How does a small protein grip a surface where oily and charged side chains lie side by side? This site on pullulanase from Paenibacillus offers a loop rich in hydrophobic residues, next to strands that mix nonpolar groups with arginine, lysine and glutamate.

The target sequence, possibly a single domain of the enzyme: MFTIKEYTVETVADPFKILSGERFEFLIDLEVEEDDELHHEAGVKLRVIYAVENGAGRIVKYEFLTADTGKYIDIEMEDDELAMVAQFCDENYGQA

The starting minibinder: SLEDRRALVQITTIDKNGKARWYEEEVPLKNVIEPLKGKPRAEYIGKDEKGNTIKVILILLPVQ

Predicted structure:
């Protein structure tokens, strides 16, 4: 359905130390085939909030956004896509 | 008991231009380091190292 191109990752700030563990915000540039329902002329980004505690990570939230204006695209990932994205986040949150 | 309670945490980051991005998650109350001290809701506002405004809202969720 889509492939990952470029990304950025940042630690989500918790200056009050409210939560245990850490949160990372990924912004991922996607390659999407023209005939896919996810396709958008301006491009598509995937925003992911990834939580890590004691080396164990999980996706807390994700959303597809138009690359030009950041408008929400109401499409859900399939299980295999979720697993691929979760693995990508797990491999890369250390770059934050 | 408080050990079984859950909270909704909403975090909003507002950049220098006023553009906001946010998310929320449900967590066990035991994973919240600053407990609600009997209140159903709390709000915290501060800044990160980049000068973004960080707003955190905690909401105690009803018992399931």
């Amino acid at each position: 359905m889509f492939t990952i191109k470029e990304y950025t990752v940042e630690t989500v700030a918790d200056p009050f130390k409210i939560l245990s563990g850490e949160r990372f915000e990924f912004l991922i540039d996607l390659e999407v085939e023209e005939d896919d329902e996810l396709h958008h002329e301006a491009g598509v980004k995937l925003r992911v909030i990834y939580a890590v505690e004691n080396g164990a990570g999980r996706i807390v939230k994700y959303e597809f956004l138009t690359a030009d204006t950041g408008k929400y695209i109401d499409i859900e990932m399939e299980d295999d896509e979720l697993a691929m994205v979760a693995q990508f986040c797990d491999e890369n949150y250390g770059q934050a | 008991s408080l050990e079984d309670r859950r909270a909704l945490v909403q975090i909003t980051t507002i950049d220098k231009n006023g553009k906001a991005r946010w998310y929320e998650e449900e967590v066990p109350l035991k994973n919240v380091i600053e407990p609600l001290k009997g209140k159903p809701r709390a709000e915290y506002i501060g800044k990160d190292e980049k000068g973004n405004t960080i707003k955190v809202i905690l909401i105690l969720l009803p018992v399931q």

Every structure and binding effect here is computed, not measured. Each trial mutates the binder and is compared with the baseline, the best design so far.

Does changing glutamate 25 to glutamine and lysine 47 to glycine improve recognition? The binder's Glu25, on strand 2, forms salt bridges with target Arg23 and Arg58 and rests against Val60, while Lys47, on strand 3, grazes target Pro15. No, predicted recognition worsens. No reliable bound structure emerges, and either the lost charge or a strand loosened by glycine could be responsible.

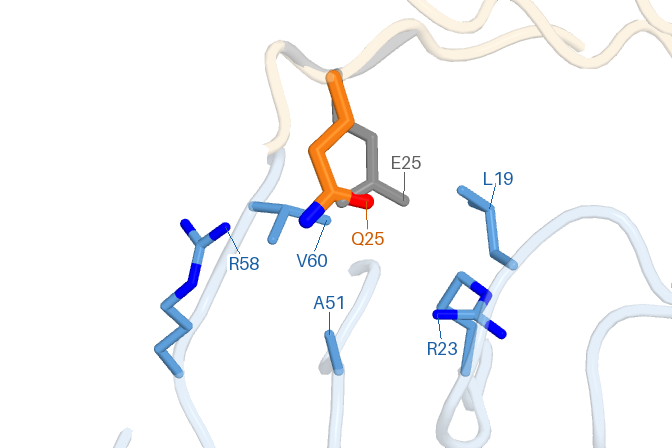
Glutamate 25 (gray) to glutamine (orange), with target residues including Arg23, Arg58 and Val60 in blue. Throughout, dashed lines are the polar contacts of just the one model drawn; the text goes by what most predictions agree on, which may be fewer bonds.

Is lysine 50 to asparagine a neutral change, given that this loop lysine pairs with target Glu10? Yes, it is predicted to be neutral. Asparagine makes no lasting contact, so the salt bridge probably contributes little, as is common where water competes for the charges.

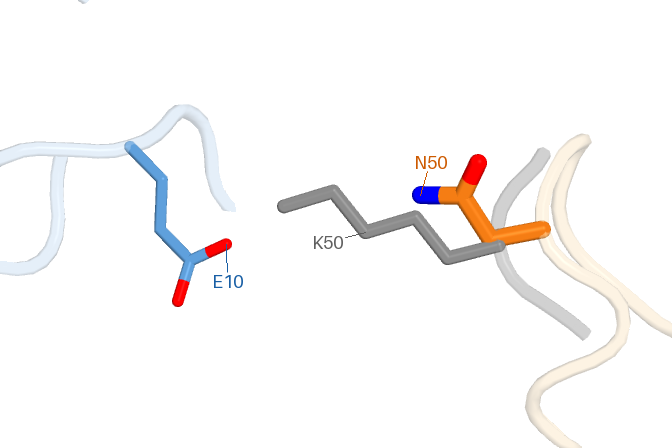
Lysine 50 to asparagine, beside target Glu10.

What happens to engagement with glutamate 25 to leucine plus valine 32 to leucine? The glutamate bridges the two target arginines, and Val32, in the helix, brushes target Ile18. Probably nothing changes. Leu25 only skims target Leu19, Arg58 and Val60, and Leu32 skims Ile18 and Leu19. Other contacts shift, and a new backbone hydrogen bond from binder Trp22 to target Lys61 may help offset the lost bridges.

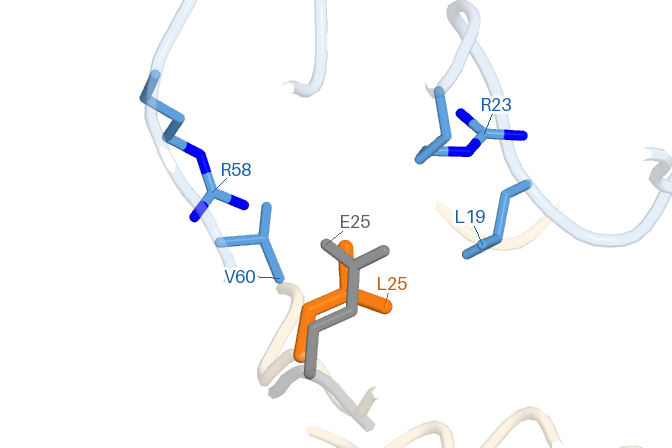
Glutamate 25 to leucine, among target Leu19, Arg23, Arg58 and Val60.

Were the binder to carry lysine 47 to methionine, at a position that just reaches target Pro15, how would it fare? Likely on par with the baseline. Methionine touches the proline just as lightly, suggesting a peripheral position where charge matters little.

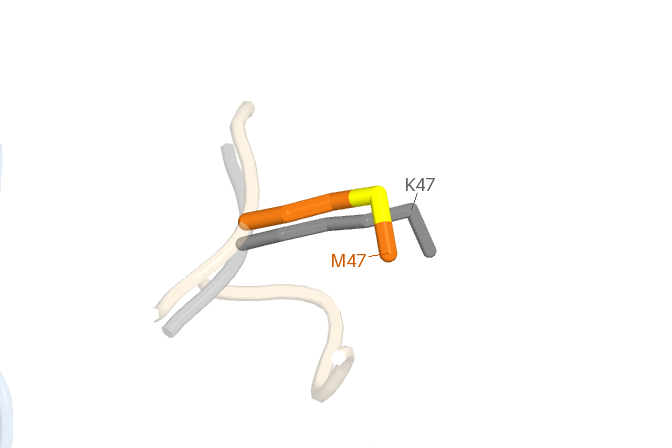
Lysine 47 to methionine, with no target residue close enough to draw.

Do tyrosine 23 to aspartate and aspartate 48 to phenylalanine improve recognition? Tyr23, on strand 2, lies against target Ile49 and Val60, and Asp48, on strand 3, grazes target Ala13. No, modelled recognition worsens, and the binder cannot be placed with confidence. A carboxylate plausibly suits that nonpolar patch poorly, though either mutation could be at fault.

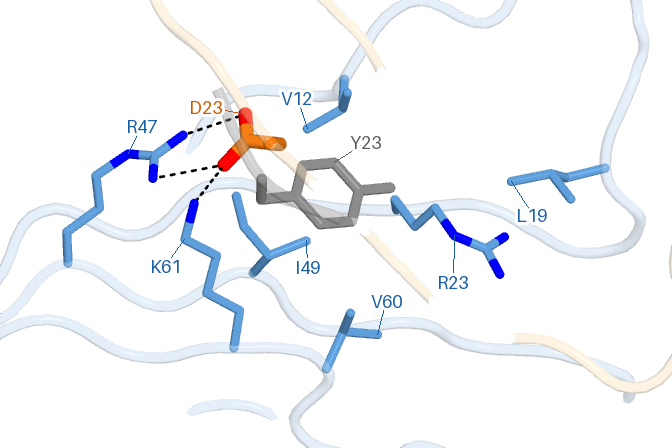
Tyrosine 23 to aspartate, near target Val12, Ile49 and Val60.

Is glutamate 25 to arginine neutral, at the position that pairs with target Arg23 and Arg58? No, it is predicted to be severely detrimental. There is no dependable structure to inspect, but a positive charge facing two arginines would probably turn attraction into repulsion.

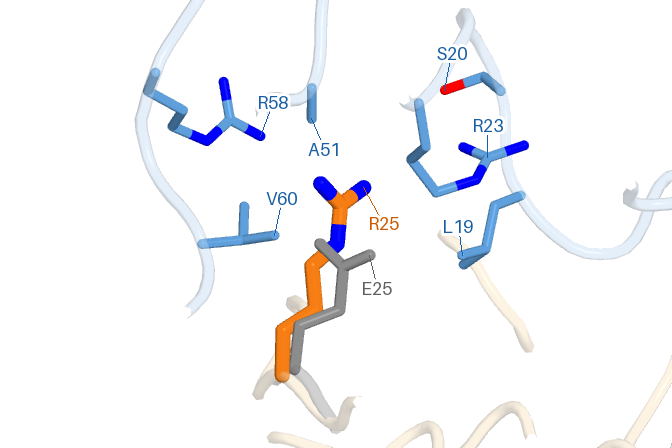
Glutamate 25 to arginine, near target Arg23, Arg58 and Val60.

What would you predict for arginine 21 to isoleucine? This strand 2 arginine forms salt bridges with the target's Glu10 and Glu25. Engagement is probably unchanged. Isoleucine only brushes target Glu25 and Arg47, while contacts around target Ile18 rearrange. These bridges seem dispensable, or else the rearrangement compensates.

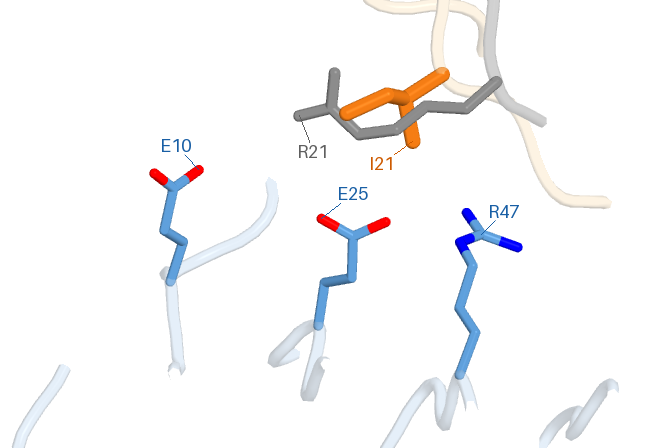
Arginine 21 to isoleucine, with target Glu10, Glu25 and Arg47.

How would the binder fare with glutamate 24 to serine and isoleucine 54 to valine? Glu24, on strand 2, skims target Val60, and Ile54, on strand 4, sits against target Ala13 and Pro15. Likely better than the baseline, until now the starting design, so both mutations carry forward. Ser24 has no stable contact, and Val54 keeps only target Pro15. The contacts do not explain the gain, and neither mutation can be credited alone.

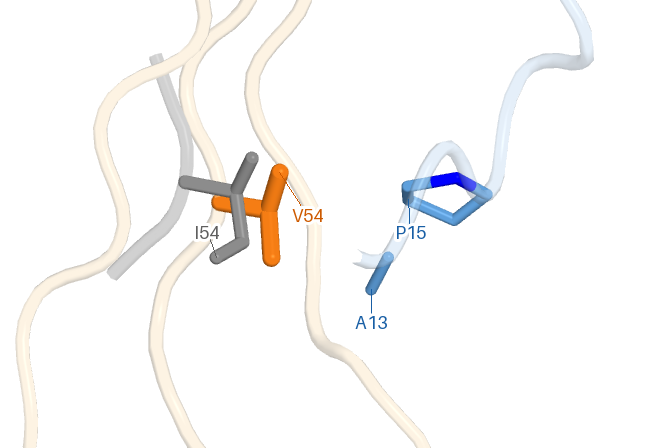
Isoleucine 54 to valine, beside target Ala13 and Pro15.

Do isoleucine 33 to tyrosine and glycine 46 to tryptophan improve recognition? Ile33, in the helix, touches target Lys17 and shares a backbone hydrogen bond with Ile18, while Gly46, on strand 3, grazes target Phe16. No, computed recognition worsens. Trp46 reaches target Pro15, but Tyr33 holds no steady contact. The added bulk at either position may unseat the helix from the target loop.

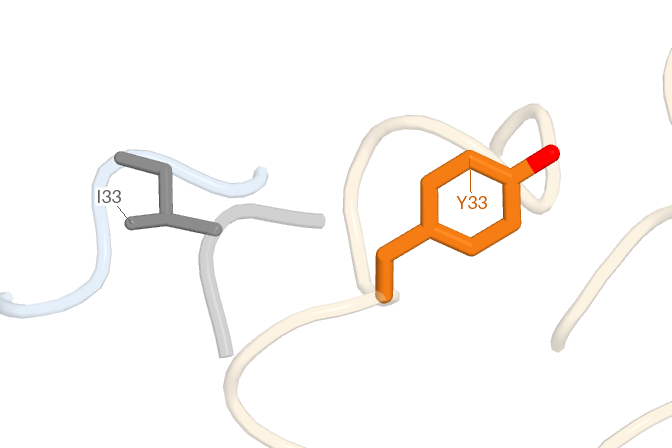
Isoleucine 33 to tyrosine, with the old binder laid onto the new pose and no target residue near enough to draw.

Is valine 56 to methionine neutral, where strand 4 meets target Ile18? Yes, the prediction is neutral. Methionine reaches target Asp14 and Leu19 as well as Ile18, but the cost of ordering a flexible side chain may cancel the extra packing.

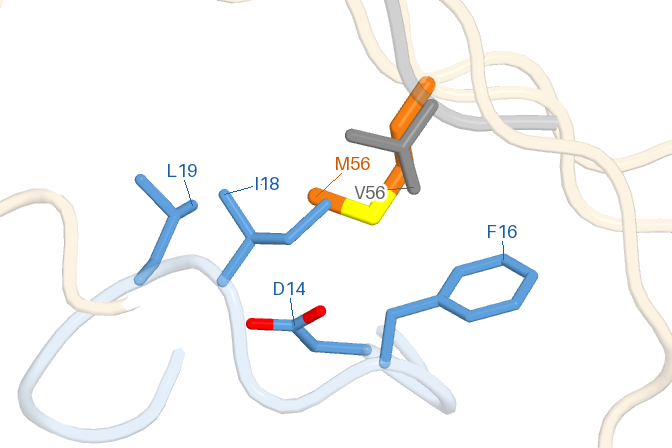
Valine 56 to methionine, among target Asp14, Phe16, Ile18 and Leu19.

What follows from glutamate 25 to leucine on its own? In this baseline the glutamate pairs with target Arg23 and leans on Val60. Probably weaker engagement. Leucine settles against target Leu19, but the salt bridge disappears, as does a backbone hydrogen bond between binder Asn31 and target Ser20. The acid appears useful, although its loss was tolerated alongside Leu32 in the earlier baseline, so context seems to matter.

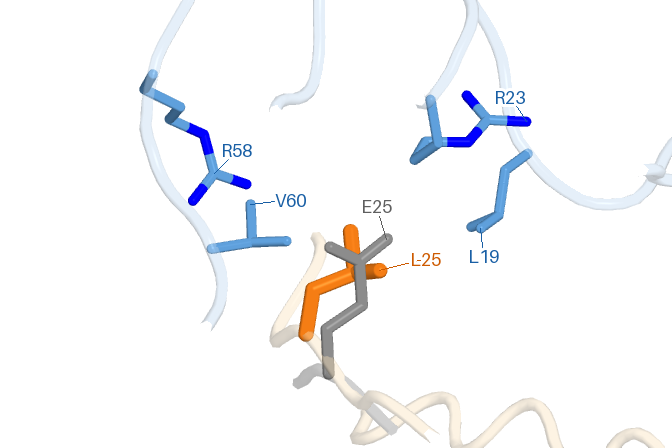
Glutamate 25 to leucine, facing target Leu19, Arg23, Arg58 and Val60.

Were the binder to carry tyrosine 23 to tryptophan and tyrosine 44 to leucine, how would it compare? Tyr23 contacts target Ile49, and Tyr44, on strand 3, covers target Phe16 and Ile18. Likely level with the baseline. Trp23 spreads across target Val12, Ile49 and Lys61, while Leu44 keeps only Phe16. A tie could mean two neutral mutations or two opposing ones.

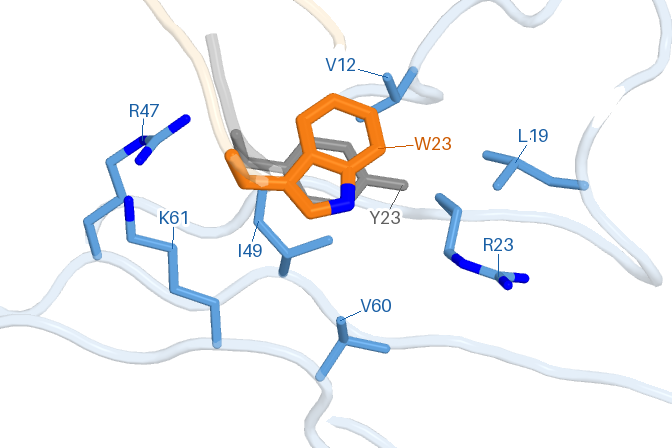
Tyrosine 23 to tryptophan, near target Val12, Ile49 and Lys61.

Does tyrosine 44 to leucine alone, replacing the ring over target Phe16 and Ile18, improve recognition? Yes, predicted recognition improves, and the mutation joins the baseline. Leu44 holds target Phe16, while binder Val9 moves onto target Ile18 and binder Ile11 onto target Leu19. The smaller residue may let the sheet sit better against the loop. By comparison, Trp23 appears to have cancelled this benefit in the previous trial.

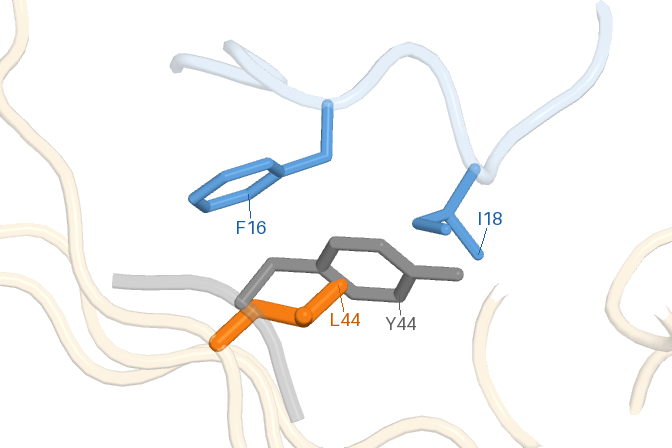
Tyrosine 44 to leucine, beside target Phe16 and Ile18.

Is leucine 44 to methionine, at that contact with target Phe16, a neutral change? Yes, it is modelled as neutral, and leucine stays. Methionine touches both target Phe16 and Ile18, as tyrosine did, so a slimmer nonpolar shape may matter more than which residues it reaches.

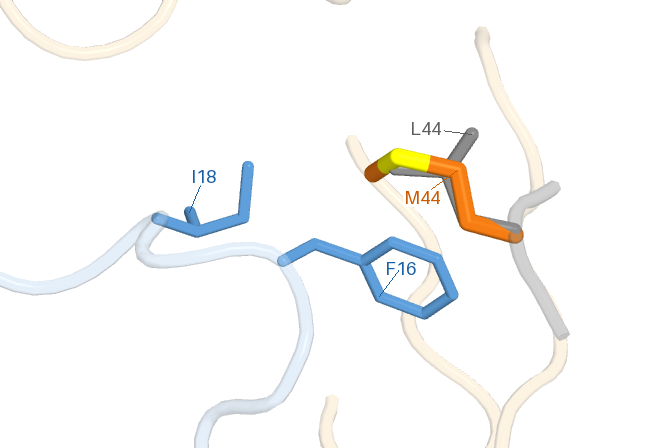
Leucine 44 to methionine, beside target Phe16 and Ile18.

What does tyrosine 23 to phenylalanine do to engagement? The tyrosine now lies against target Ile49 and Lys61. Engagement probably strengthens, and this becomes the baseline. Phe23 keeps both contacts and adds target Val12, Leu19 and Arg23. With no hydroxyl needing water or a hydrogen bond partner, the ring can presumably nestle further into the nonpolar patch.

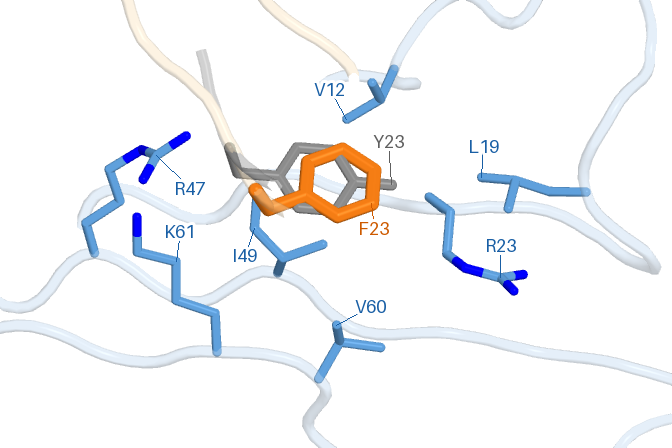
Tyrosine 23 to phenylalanine, among target Val12, Leu19, Arg23, Ile49 and Lys61.

How would the binder fare with valine 27 to leucine, where strand 2 brushes target Leu19? Likely on par with the baseline. Leucine makes only glancing contact with target Ile18 and Leu19, apparently too little to matter.

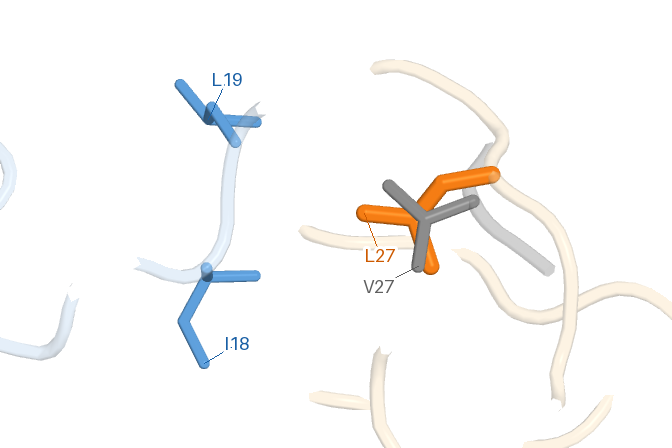
Valine 27 to leucine, near target Ile18 and Leu19.

Do alanine 7 to valine and phenylalanine 23 to tryptophan improve recognition? Ala7, on strand 1, has no regular target contact, while Phe23 touches target Val12, Leu19, Arg23, Ile49 and Lys61. No, predicted recognition worsens greatly. Val7 stays out of the interface, and Trp23 keeps all those partners but Lys61. An oversized ring would fit the earlier tryptophan result, though Val7 could also disturb the binder's fold.

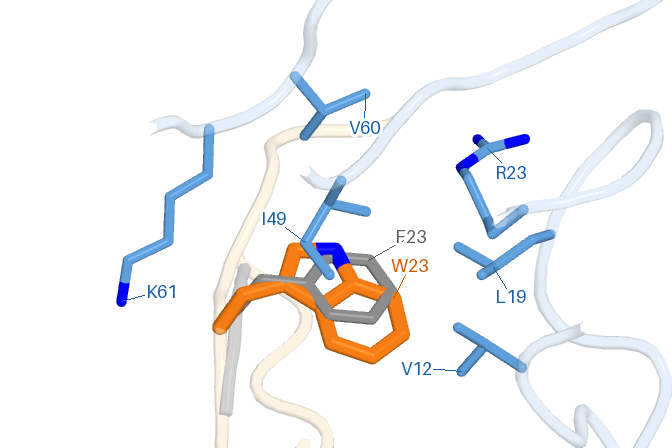
Phenylalanine 23 to tryptophan, among target Val12, Leu19, Arg23, Ile49 and Lys61.

Are lysine 50 to tyrosine and valine 54 to phenylalanine neutral together? Lys50 pairs with target Glu10, and Val54 rests on target Pro15. No, they are predicted to be strongly detrimental. Phe54 contacts the target loop from Ala13 to Phe16, Tyr50 finds no steady partner, and target Glu10 loses its bridge to binder Arg21 too. Since losing Lys50 was tolerated earlier, crowding by Phe54 is a plausible cause, but this trial does not isolate it.

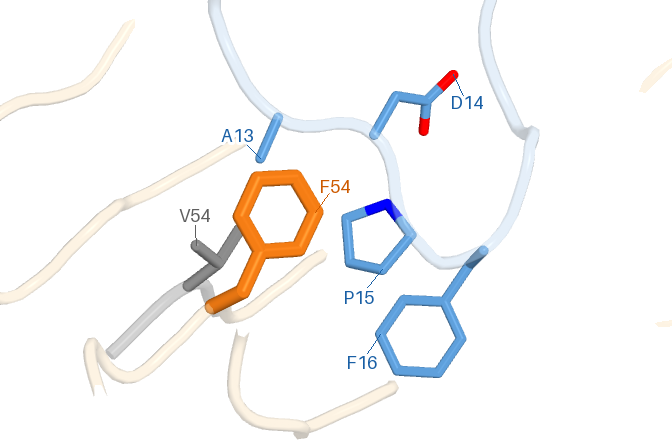
Valine 54 to phenylalanine, against target Ala13, Asp14, Pro15 and Phe16.

The best design combines glutamate 24 to serine, isoleucine 54 to valine, tyrosine 44 to leucine and tyrosine 23 to phenylalanine. It is predicted to bind far better than the start, with a confidently modelled interface.

Its sequence: SLEDRRALVQITTIDKNGKARWFSEEVPLKNVIEPLKGKPRAELIGKDEKGNTVKVILILLPVQ

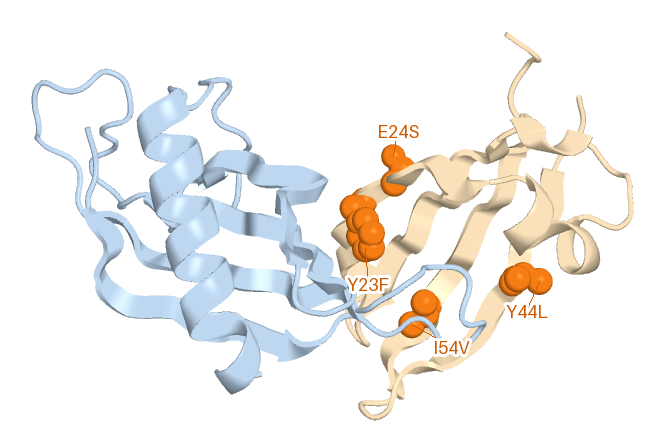
The final complex, with the target pale blue, the binder pale orange and the side chains that differ from the start as orange spheres.

The predictions favor a binder that meets this target with moderately sized hydrophobic side chains and a well-placed acid. On the binder's strand 2, they prefer phenylalanine at 23 for the patch around target Val12, Leu19 and Ile49, and glutamate at 25 opposite target Arg23 and Arg58. Alongside these, binder Trp22 makes backbone hydrogen bonds to target Arg47 and Lys61.

Against the target loop, they favor leucine or methionine at 44 for target Phe16, with binder Val9 and Ile11 covering target Ile18 and Leu19. A compact valine at 54 meets target Pro15, though its benefit is seen only together with Ser24. The salt bridges from binder Arg21 and Lys50 each appear optional.

The predictions argue against positive charge at 25 and tryptophan at 23. Less certainly, because these mutations come paired with others, they also disfavor aspartate at 23 and large aromatic rings at 33, 46 and 54. At this site, a side chain that touches more of the target does not necessarily improve predicted binding.